# Nanobody variants against a Methanocella DUF424 protein

The site on this DUF424 domain-containing protein from Methanocella poses a mixed chemical problem. Its strands and neighbouring helices and loops present hydrophobic side chains among charged and polar groups, so a binder must cover nonpolar surface while compensating the polar atoms it takes out of water.

Target sequence: MMCVYLKVYNVGEEVLVAVCDEGLLGKEFSEGEVHLKVSMAFYGDESADYDEVVSALQDATIANLVGEQSVACAVENGFADASDVIYIEGVPHVQMVCM

Starting nanobody: EVQLVESGGGVVQPGGSLRLSCAASGFNSLDYVDHWVRQAPGKGPEWVSSITAFGTLILYADSVKGRFTISRDNSKNTLYLQMNSLRPEDTALYYCARTDHRDTLVRPRLGDLDYSSQGTLVTVSS

The predicted pose of the binder on its target:
């Protein structure tokens, strides 16, 4: 069972899909020089299931994902490369362009 | 048609504060990571701070951590640097820059900046 928030932005020709694990919303993480902010304004609070996330990512030109479930979904379905994933306090994050 | 225009530089005493702004035009803000870079007189450029397009990742150089705060407002297409507890060694030309969004490591290679502004001078002296 997938527990994520999903928000889709349509700006001109771009389709941005923002996905974060529900437990991370509003939190901040820091490791070394890097600070990760899981902004409520950006990720929203509307829940989605696995199939909804996959469907949204198929249409995305930009994707921004944070959290184990969110990032795993993108990687497992070929939307993101595992090599592009970064970890901050053990929290995975990935951004993709030109999907 | 693309431009980065910074403002907010000036002369301030040690311990003082300044806020720099960098207005972007002609860009789709969602495509870029934003940076502040500074260059002290007679020295090479030094990376200061970076923020990703959505503000989810932020980096600071050790020399400014805890004193400077980077932010961006995508609705205004504007990048900010709040500089507190300024020291004489912060004296430099400060400029903003943008790099390709796909670079998930937000610390730029200074030879790879896609766009940069002209710079605004910050002088910290008695």
């Amino acid at each position: 069972m997938m527990c994520v928030y999903l928000k889709v932005y349509n700006v001109g020709e771009e389709v941005l899909v923002a996905v974060c694990d529900e437990g991370l919303l509003g939190k901040e993480f820091s490791e070394g020089e890097v600070h990760l902010k899981v902004s409520m304004a950006f990720y929203g609070d509307e829940s989605a299931d696995y199939d909804e996330v996959v469907s949204a990512l198929q249409d995305a030109t930009i994707a921004n994902l944070v959290g184990e479930q969110s990032v795993a979904c993108a990687v497992e379905n070929g939307f993101a490369d595992a090599s592009d994933v970064i970890y901050i306090e053990g929290v995975p994050h990935v951004q993709m362009v030109c999907m | 048609e693309v431009q980065l225009v910074e403002s907010g530089g000036g002369v301030v005493q040690p311990g003082g504060s300044l806020r720099l702004s960098c207005a972007a035009s002609g860009f789709n803000s969602l495509d870029y990571v934003d940076h502040w870079v500074r260059q002290a007189p007679g020295k090479g450029p030094e990376w200061v701070s970076s923020i990703t397009a959505f503000g989810t990742l932020i980096l600071y150089a050790d020399s400014v951590k805890g004193r400077f705060t980077i932010s961006r407002d995508n609705s205004k297409n504007t990048l900010y640097l709040q500089m507190n507890s300024l020291r004489p060694e912060d004296t430099a030309l400060y400029y903003c820059a943008r790099t390709d969004h796909r670079d998930t490591l937000v610390r730029p290679r200074l030879g790879d900046l896609d766009y940069s502004s002209q710079g605004t001078l910050v002088t910290v002296s008695s």

All structures and outcomes here are computed predictions, untested by experiment. Residues are numbered sequentially along each chain, not by an antibody scheme. Each round edits the best design so far, called the parent sequence.

## 1. L30Q and G55E

L30Q with G55E is likely a setback. In the parent sequence, binder Leu30 rests against target Val11, and binder Gly55 grazes target Lys37. The variant cannot be placed reliably, so its contacts are unknown. Glutamine may suit the hydrophobic contact poorly, or glutamate may not fit where glycine does. Neither edit is kept.

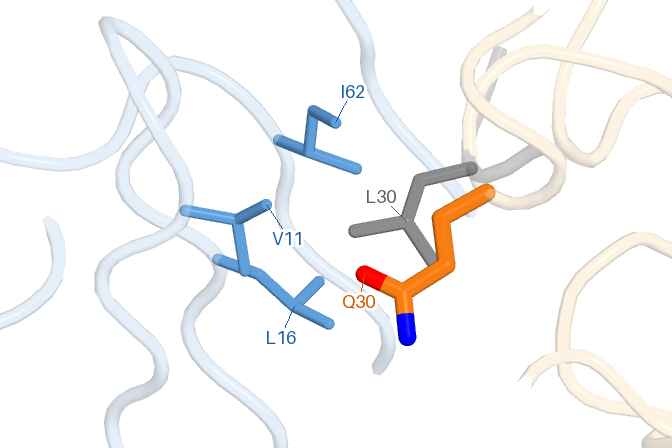
L30Q is overlaid on the parent pose, with the old side chain gray, the new one orange, and target Val11, Leu16 and Ile62 blue. Each close-up shows one of several predicted models, with close polar atoms joined by dashes; the discussion ignores those that don't recur across predictions.

## 2. G55W and R102I

G55W with R102I is a probable impairment on this target. Binder Gly55 and Arg102 start with only marginal contacts, to target Lys37 and Val97 respectively, and the variant has no dependable pose. Both replacements of Gly55 accompany a loss, which could reflect a need for glycine's size or flexibility, but neither is tested alone. The parent sequence stands.

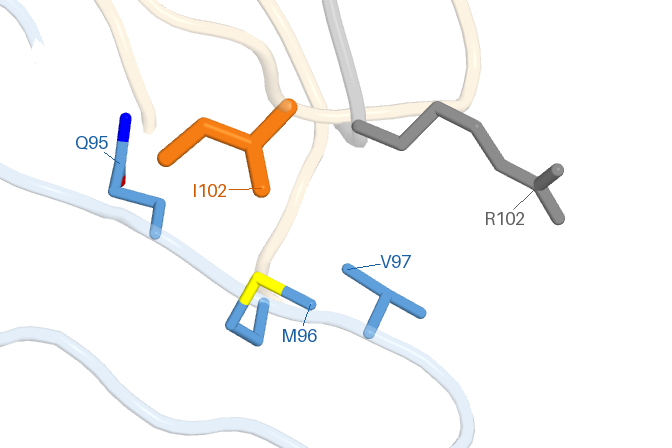
R102I is overlaid on the parent pose beside target Gln95, Met96 and Val97.

## 3. T52D and D103G

If T52D and D103G go ahead, the parent sequence is predicted to be far outperformed. Binder Thr52 hardly reaches Gln95, on a target strand, whereas Asp52 hydrogen-bonds to it, as suits a carboxylate facing an amide. Binder Thr56 trades packing on target Tyr43 for a hydrogen bond, while binder Leu59 and His101 lose their packing on target Glu33 and Val97.

Binder position 103 has no stable contact before or after, although glycine could help by freeing the loop. The gain cannot be divided between the edits, and both are carried forward.

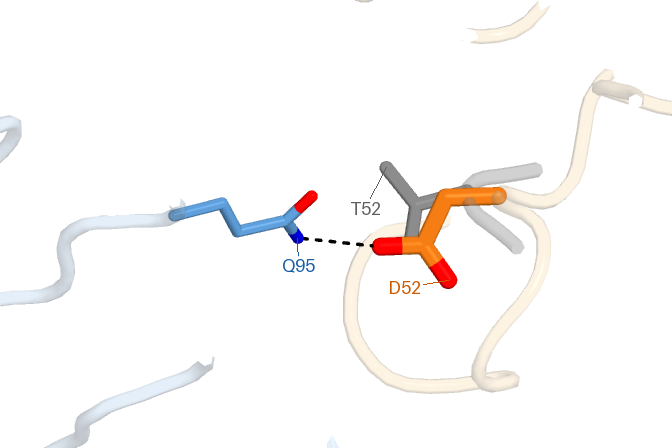
T52D is shown with target Gln95.

## 4. D52E and R107F

For D52E with R107F, predicted binding is much lower. The binder's longer Glu52 only skims target Asn64 and Gln95, giving up the hydrogen bond. Binder Phe107 finds no lasting contact to replace the salt bridge from Arg107 to target Glu33. Either lost interaction could explain the drop, and the pair is discarded.

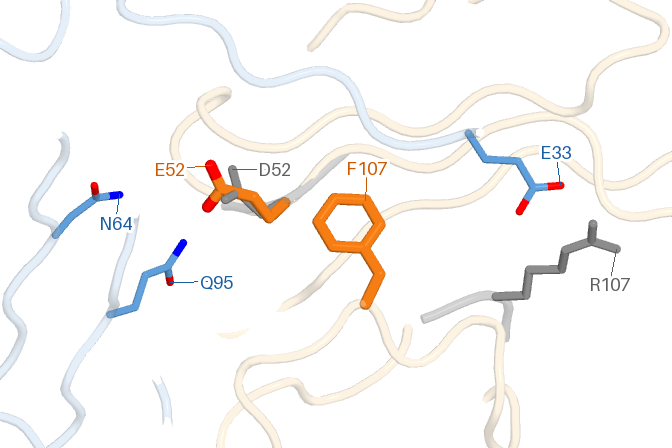
D52E and R107F are shown with target Glu33, Asn64 and Gln95.

## 5. T56Y and L57F

The computed affinity of the T56Y and L57F variant comes out far behind that of the parent sequence. Binder Thr56 pairs its backbone with target Lys37 and hydrogen-bonds to Tyr43 and Asn64, while binder Leu57 lies against target Leu36, Ile86 and His93. No reliable pose emerges for the variant. Aromatic rings may be too bulky for this closely fitted segment, and neither is kept.

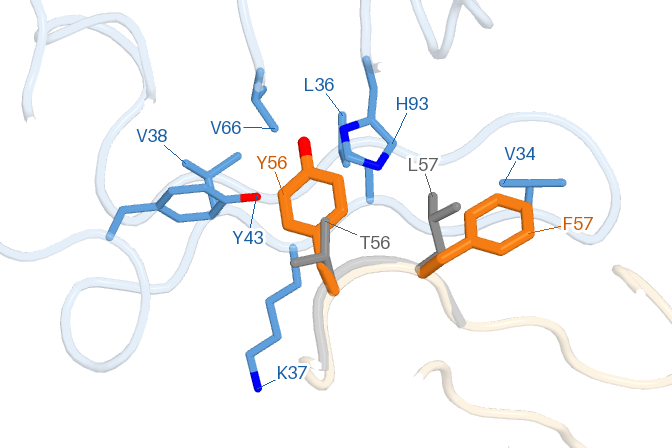
T56Y and L57F are overlaid on the parent pose near target Leu36, Lys37, Tyr43 and His93.

## 6. D52N and F54I

Given D52N and F54I, the variant is expected to fall far short of the parent sequence. Binder Asn52, similar to aspartate in shape but neutral, loses the hydrogen bond to target Gln95. Binder Phe54 covers target Leu16, Phe42, Ile62 and Gln95, whereas Ile54 meets Phe42 and Asn64. Hydrogen bonds from binder Thr56 to target Tyr43 and Asn64, and from binder His101 to target Gln95, also disappear. The disturbance seems to spread beyond the edits, which are dropped.

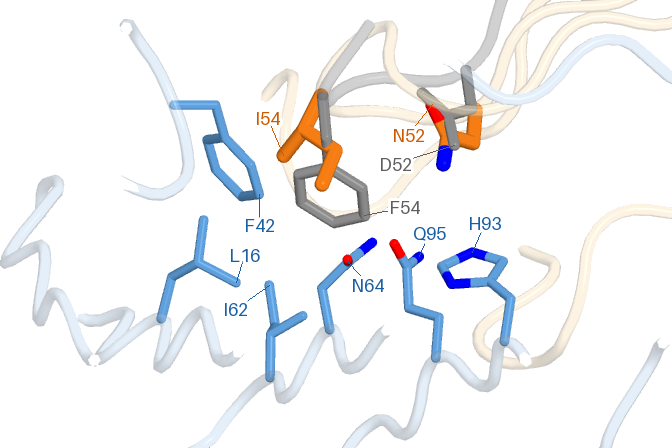
F54I and D52N are shown with target Leu16, Phe42, Ile62, Asn64 and Gln95.

## 7. L57K and R102M

L57K with R102M is likely a major setback. Binder Leu57 contacts target Leu36, Ile86 and His93, while binder Arg102 has no stable partner. The variant's placement is uncertain, but burying a lysine charge in a largely nonpolar patch is a plausible cost. The parent sequence is unchanged.

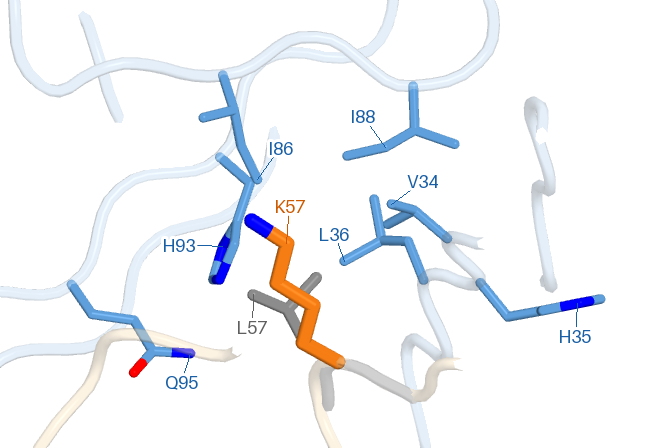
L57K is overlaid on the parent pose near target Leu36, Ile86, Ile88 and His93.

## 8. L59N

L59N is a probable impairment on this target. Binder Leu59 sits against target Val34, and Asn59 touches both Val34 and Glu33. Binder Thr56 and Arg102 also gain packing on target His93 and Cys98. The added contacts do not bring a better result, perhaps because an amide is a poorer partner for valine than leucine is. Leu59 stays.

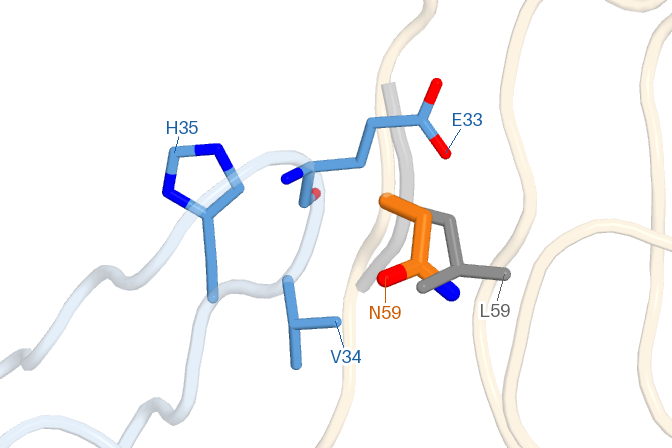
L59N is shown with target Glu33, Val34 and His35.

## 9. L30D and D52S

If L30D and D52S go ahead, the parent sequence is predicted to remain much the better binder. Its Leu30 lies on target Val11 and Leu16, and its Asp52 bonds to target Gln95. The variant yields no trustworthy pose. Binder Asp30 would bring a charge to hydrophobic surface near target Glu14, and binder Ser52 may be too short to keep the bond. Both edits are rejected.

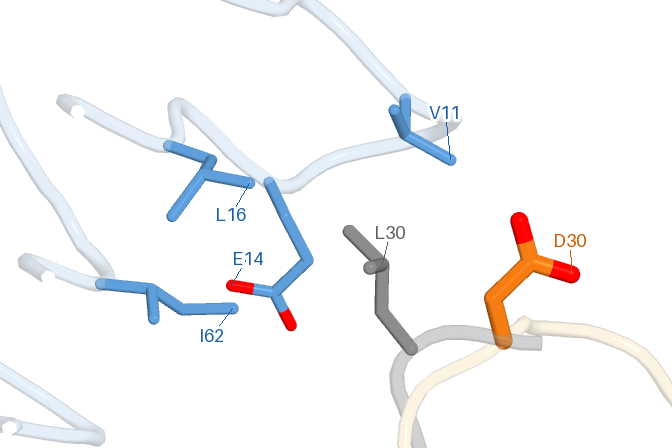
L30D is overlaid on the parent pose near target Val11, Glu14, Leu16 and Ile62.

## 10. T56A and L57N

For T56A with L57N, modelled binding is much lower. Alanine removes the binder hydroxyl suited to bonding with target Tyr43 and Asn64, and asparagine replaces the leucine facing target Leu36, Ile86 and His93. Either change could be costly, although the variant's pose is too uncertain to show which. Neither is carried forward.

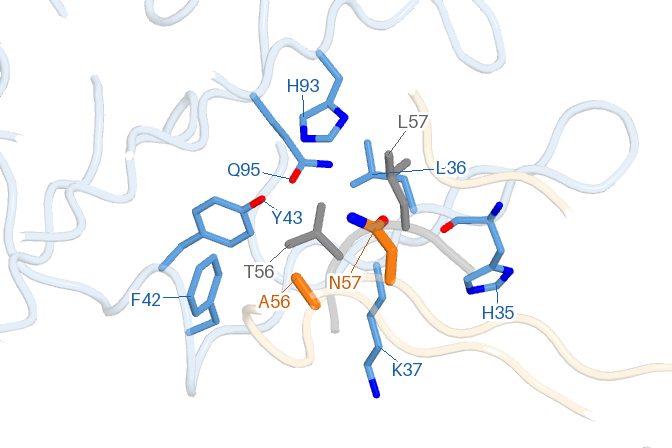
L57N and T56A are shown with target Leu36, Lys37, Tyr43 and His93.

## 11. T56S

The predicted affinity of the T56S variant comes out far behind that of the parent sequence. Binder Ser56 retains the backbone pairing with target Lys37 and the bond to Asn64, but merely packs against Tyr43. Binder His101 also loses its bond to target Gln95. Serine lacks only threonine's methyl group, so that branch probably fills space and orients the hydroxyl. Thr56 stays.

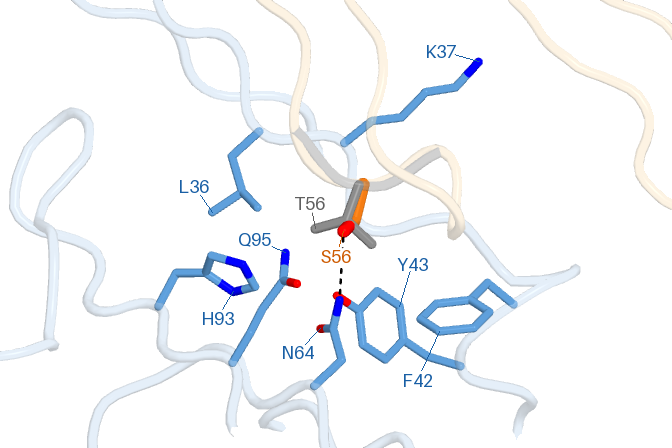
T56S is shown with target Lys37, Phe42, Tyr43 and Asn64.

## 12. F54M

Given F54M, the variant is expected to fall short of the parent sequence. Binder Met54 still contacts target Leu16 and Phe42, but exchanges Ile62 and Gln95 for Asn64. The bond from binder His101 to target Gln95 is again lost. A broad, rigid ring appears to fit this patch better than flexible methionine or, as round 6 suggests, branched isoleucine. Phe54 is retained.

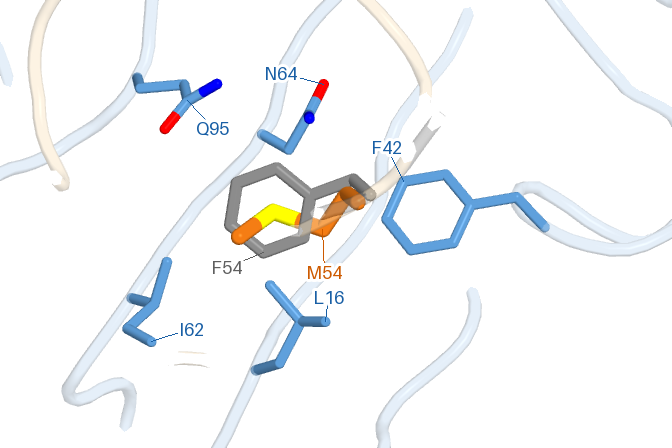
F54M is shown with target Leu16, Phe42, Ile62, Asn64 and Gln95.

## 13. D31R

D31R is likely an improvement. Binder Asp31 places a negative charge close to Glu14, on a target strand. Arg31 forms a salt bridge with that glutamate and packs against it and target Val97, so the gain plausibly comes from replacing repulsion with favorable contact. Binder Phe54 and His101 add packing on target Asn64 and Val97, and binder Thr104 bonds to the backbone of target Gln95. D31R joins the parent sequence.

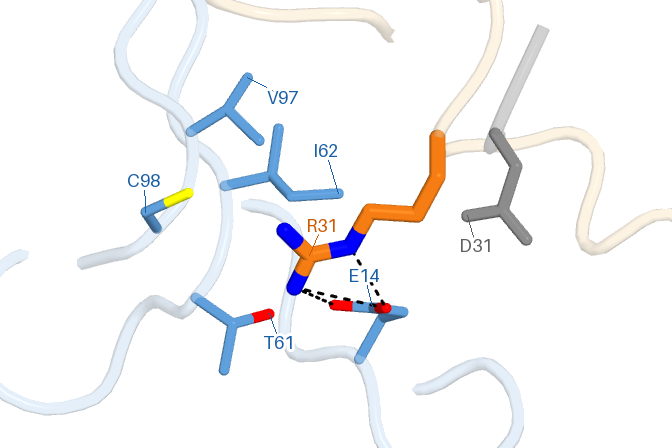
D31R is shown with target Glu14, Ile62, Val97 and Cys98.

## 14. L30K and H101Q

L30K with H101Q is a probable impairment, and a large one. Binder Leu30 contacts target Val11, Glu14 and Ile62, whereas Lys30 settles on nothing. Binder Gln101 preserves histidine's hydrogen bond to target Gln95 but loses its packing on Val97. Every polar replacement of Leu30 accompanies a loss, which suggests a hydrophobic preference, although each comes with a second edit. The pair is discarded.

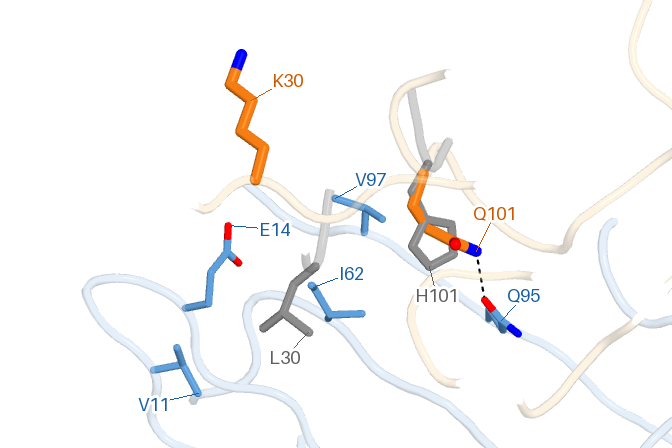
H101Q and L30K are shown with target Val11, Glu14, Ile62, Gln95 and Val97.

## 15. D100R and L105F

If D100R and L105F go ahead, the parent sequence is predicted to be outperformed. Binder position 100 has no persistent target contact in either form, and binder Phe105 only brushes target Gln95, where Leu105 had no stable partner.

Elsewhere, binder Arg31 gains a hydrogen bond to the backbone of target Cys98, and binder Thr56 and Ile58 gain packing on target Asn64 and His35. Binder Phe54 and Leu57 lose packing on target Asn64 and Leu36. The edited residues' own contacts do not explain the gain, which may arise through loop shape or overall charge. Both edits are carried forward.

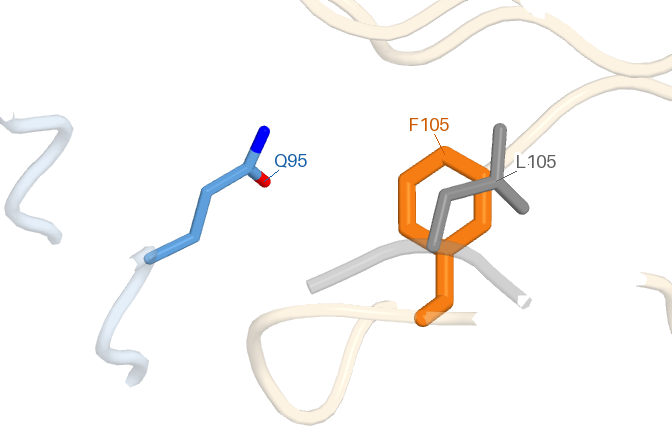
L105F is shown with target Gln95.

## 16. L57H and T104H

For L57H with T104H, predicted binding is lower. Binder Leu57 packs against target Ile86 and His93, but His57 makes only glancing contacts there. Binder His104 keeps threonine's packing on target Asp84 and Ile86 while losing its hydrogen bonds to the backbone of Asp84 and Gln95. Binder Thr56 also loses its bond to target Tyr43. New packing by binder Leu30 and Thr56 apparently fails to compensate, and the parent sequence stands.

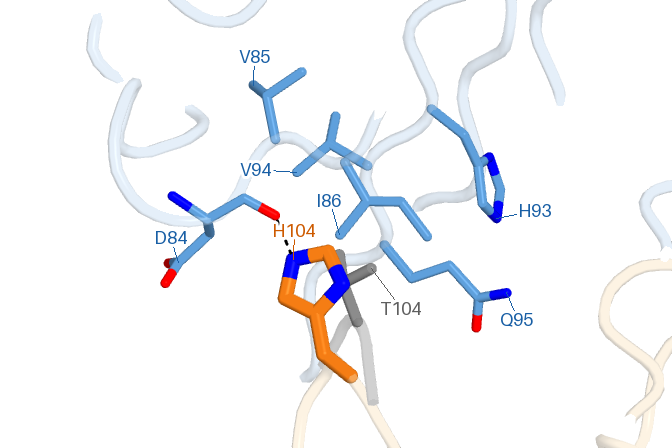
T104H is shown with target Asp84, Ile86, His93 and Gln95.

## 17. R31F and H101A

The computed affinity of the R31F and H101A variant comes out about even with that of the parent sequence. Binder Phe31 gives up the salt bridge to target Glu14 and the bond to Cys98, but keeps packing on Glu14 and Val97 and adds Ile62, which binder Leu30 now also reaches. Binder Ala101 loses the bond to target Gln95 and scarcely meets Val97.

Added packing may offset the lost polar contacts, and much of the gain in round 13 may come simply from removing aspartate. The edits are not adopted.

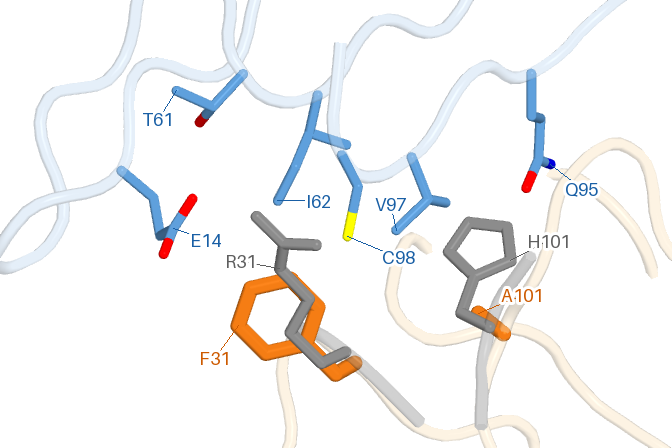
R31F and H101A are shown with target Glu14, Ile62, Gln95, Val97 and Cys98.

## 18. F105S

Given F105S, the variant is expected to roughly equal the parent sequence. Binder Ser105 loses the ring's faint contact with target Gln95. Other contacts shift: binder Tyr60 replaces Ile58 in packing on target His35, and binder Thr104 loses its backbone pairing with target Gln95. The ring appears dispensable, which points toward D100R as the source of the gain in round 15, although removing Leu105 could also matter. The parent sequence is kept.

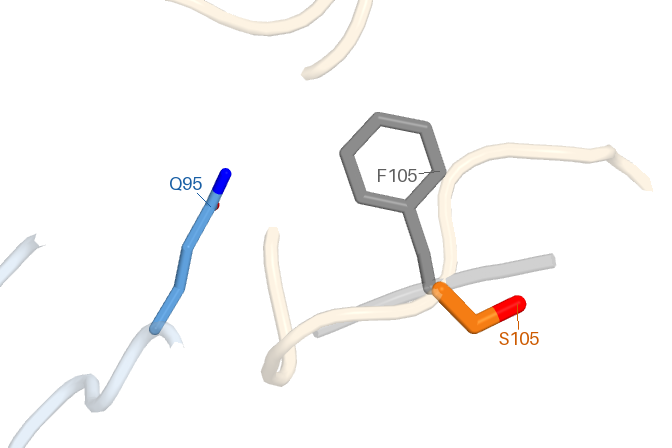
F105S is shown with target Gln95.

## The final design and the target's preferences

The best design is the round 15 variant, carrying D31R, T52D, D100R, D103G and L105F. It is predicted to bind far better than the start, and its interface is modelled with confidence.

Final sequence: EVQLVESGGGVVQPGGSLRLSCAASGFNSLRYVDHWVRQAPGKGPEWVSSIDAFGTLILYADSVKGRFTISRDNSKNTLYLQMNSLRPEDTALYYCARTRHRGTFVRPRLGDLDYSSQGTLVTVSS

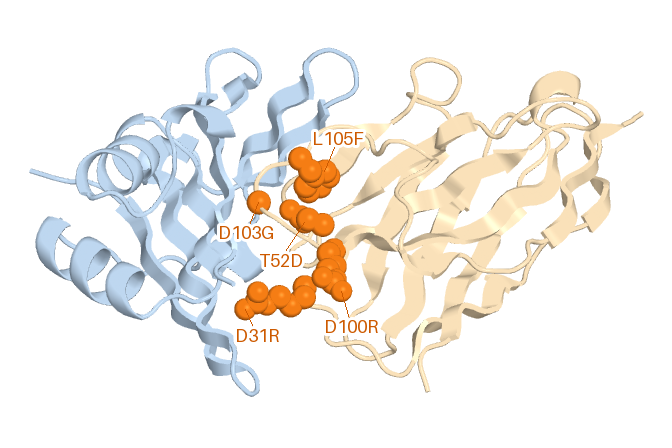
The final complex shows the target in pale blue and the binder in pale orange, with side chains that differ from the start as orange spheres.

The predictions favor a binder whose backbone at positions 56, 58 and 60 pairs with target Lys37, His35 and Glu33. Single edits give the clearest guidance on the side chains around this segment. They favor threonine at 56 for bonding to target Tyr43 and Asn64, phenylalanine at 54 over target Leu16, Phe42 and Ile62, and leucine at 59 against target Val34. Near target Glu14, position 31 does better with arginine than aspartate, and phenylalanine is tolerated alongside H101A.

Paired edits support, less directly, aspartate at binder position 52 facing target Gln95, leucines at 30 and 57 on hydrophobic surface, threonine at 104 against the target backbone, and arginine at 107 opposite target Glu33. Binder Arg100 and Gly103 accompany gains without steady contacts of their own, and position 105 appears permissive.

The predictions disfavor an acid beside target Glu14, polar or charged replacements for the contacting leucines, and possibly large side chains at binder position 55. They also warn against assuming that a similar residue will serve, since removing just the methyl group of binder Thr56 carries a large predicted cost.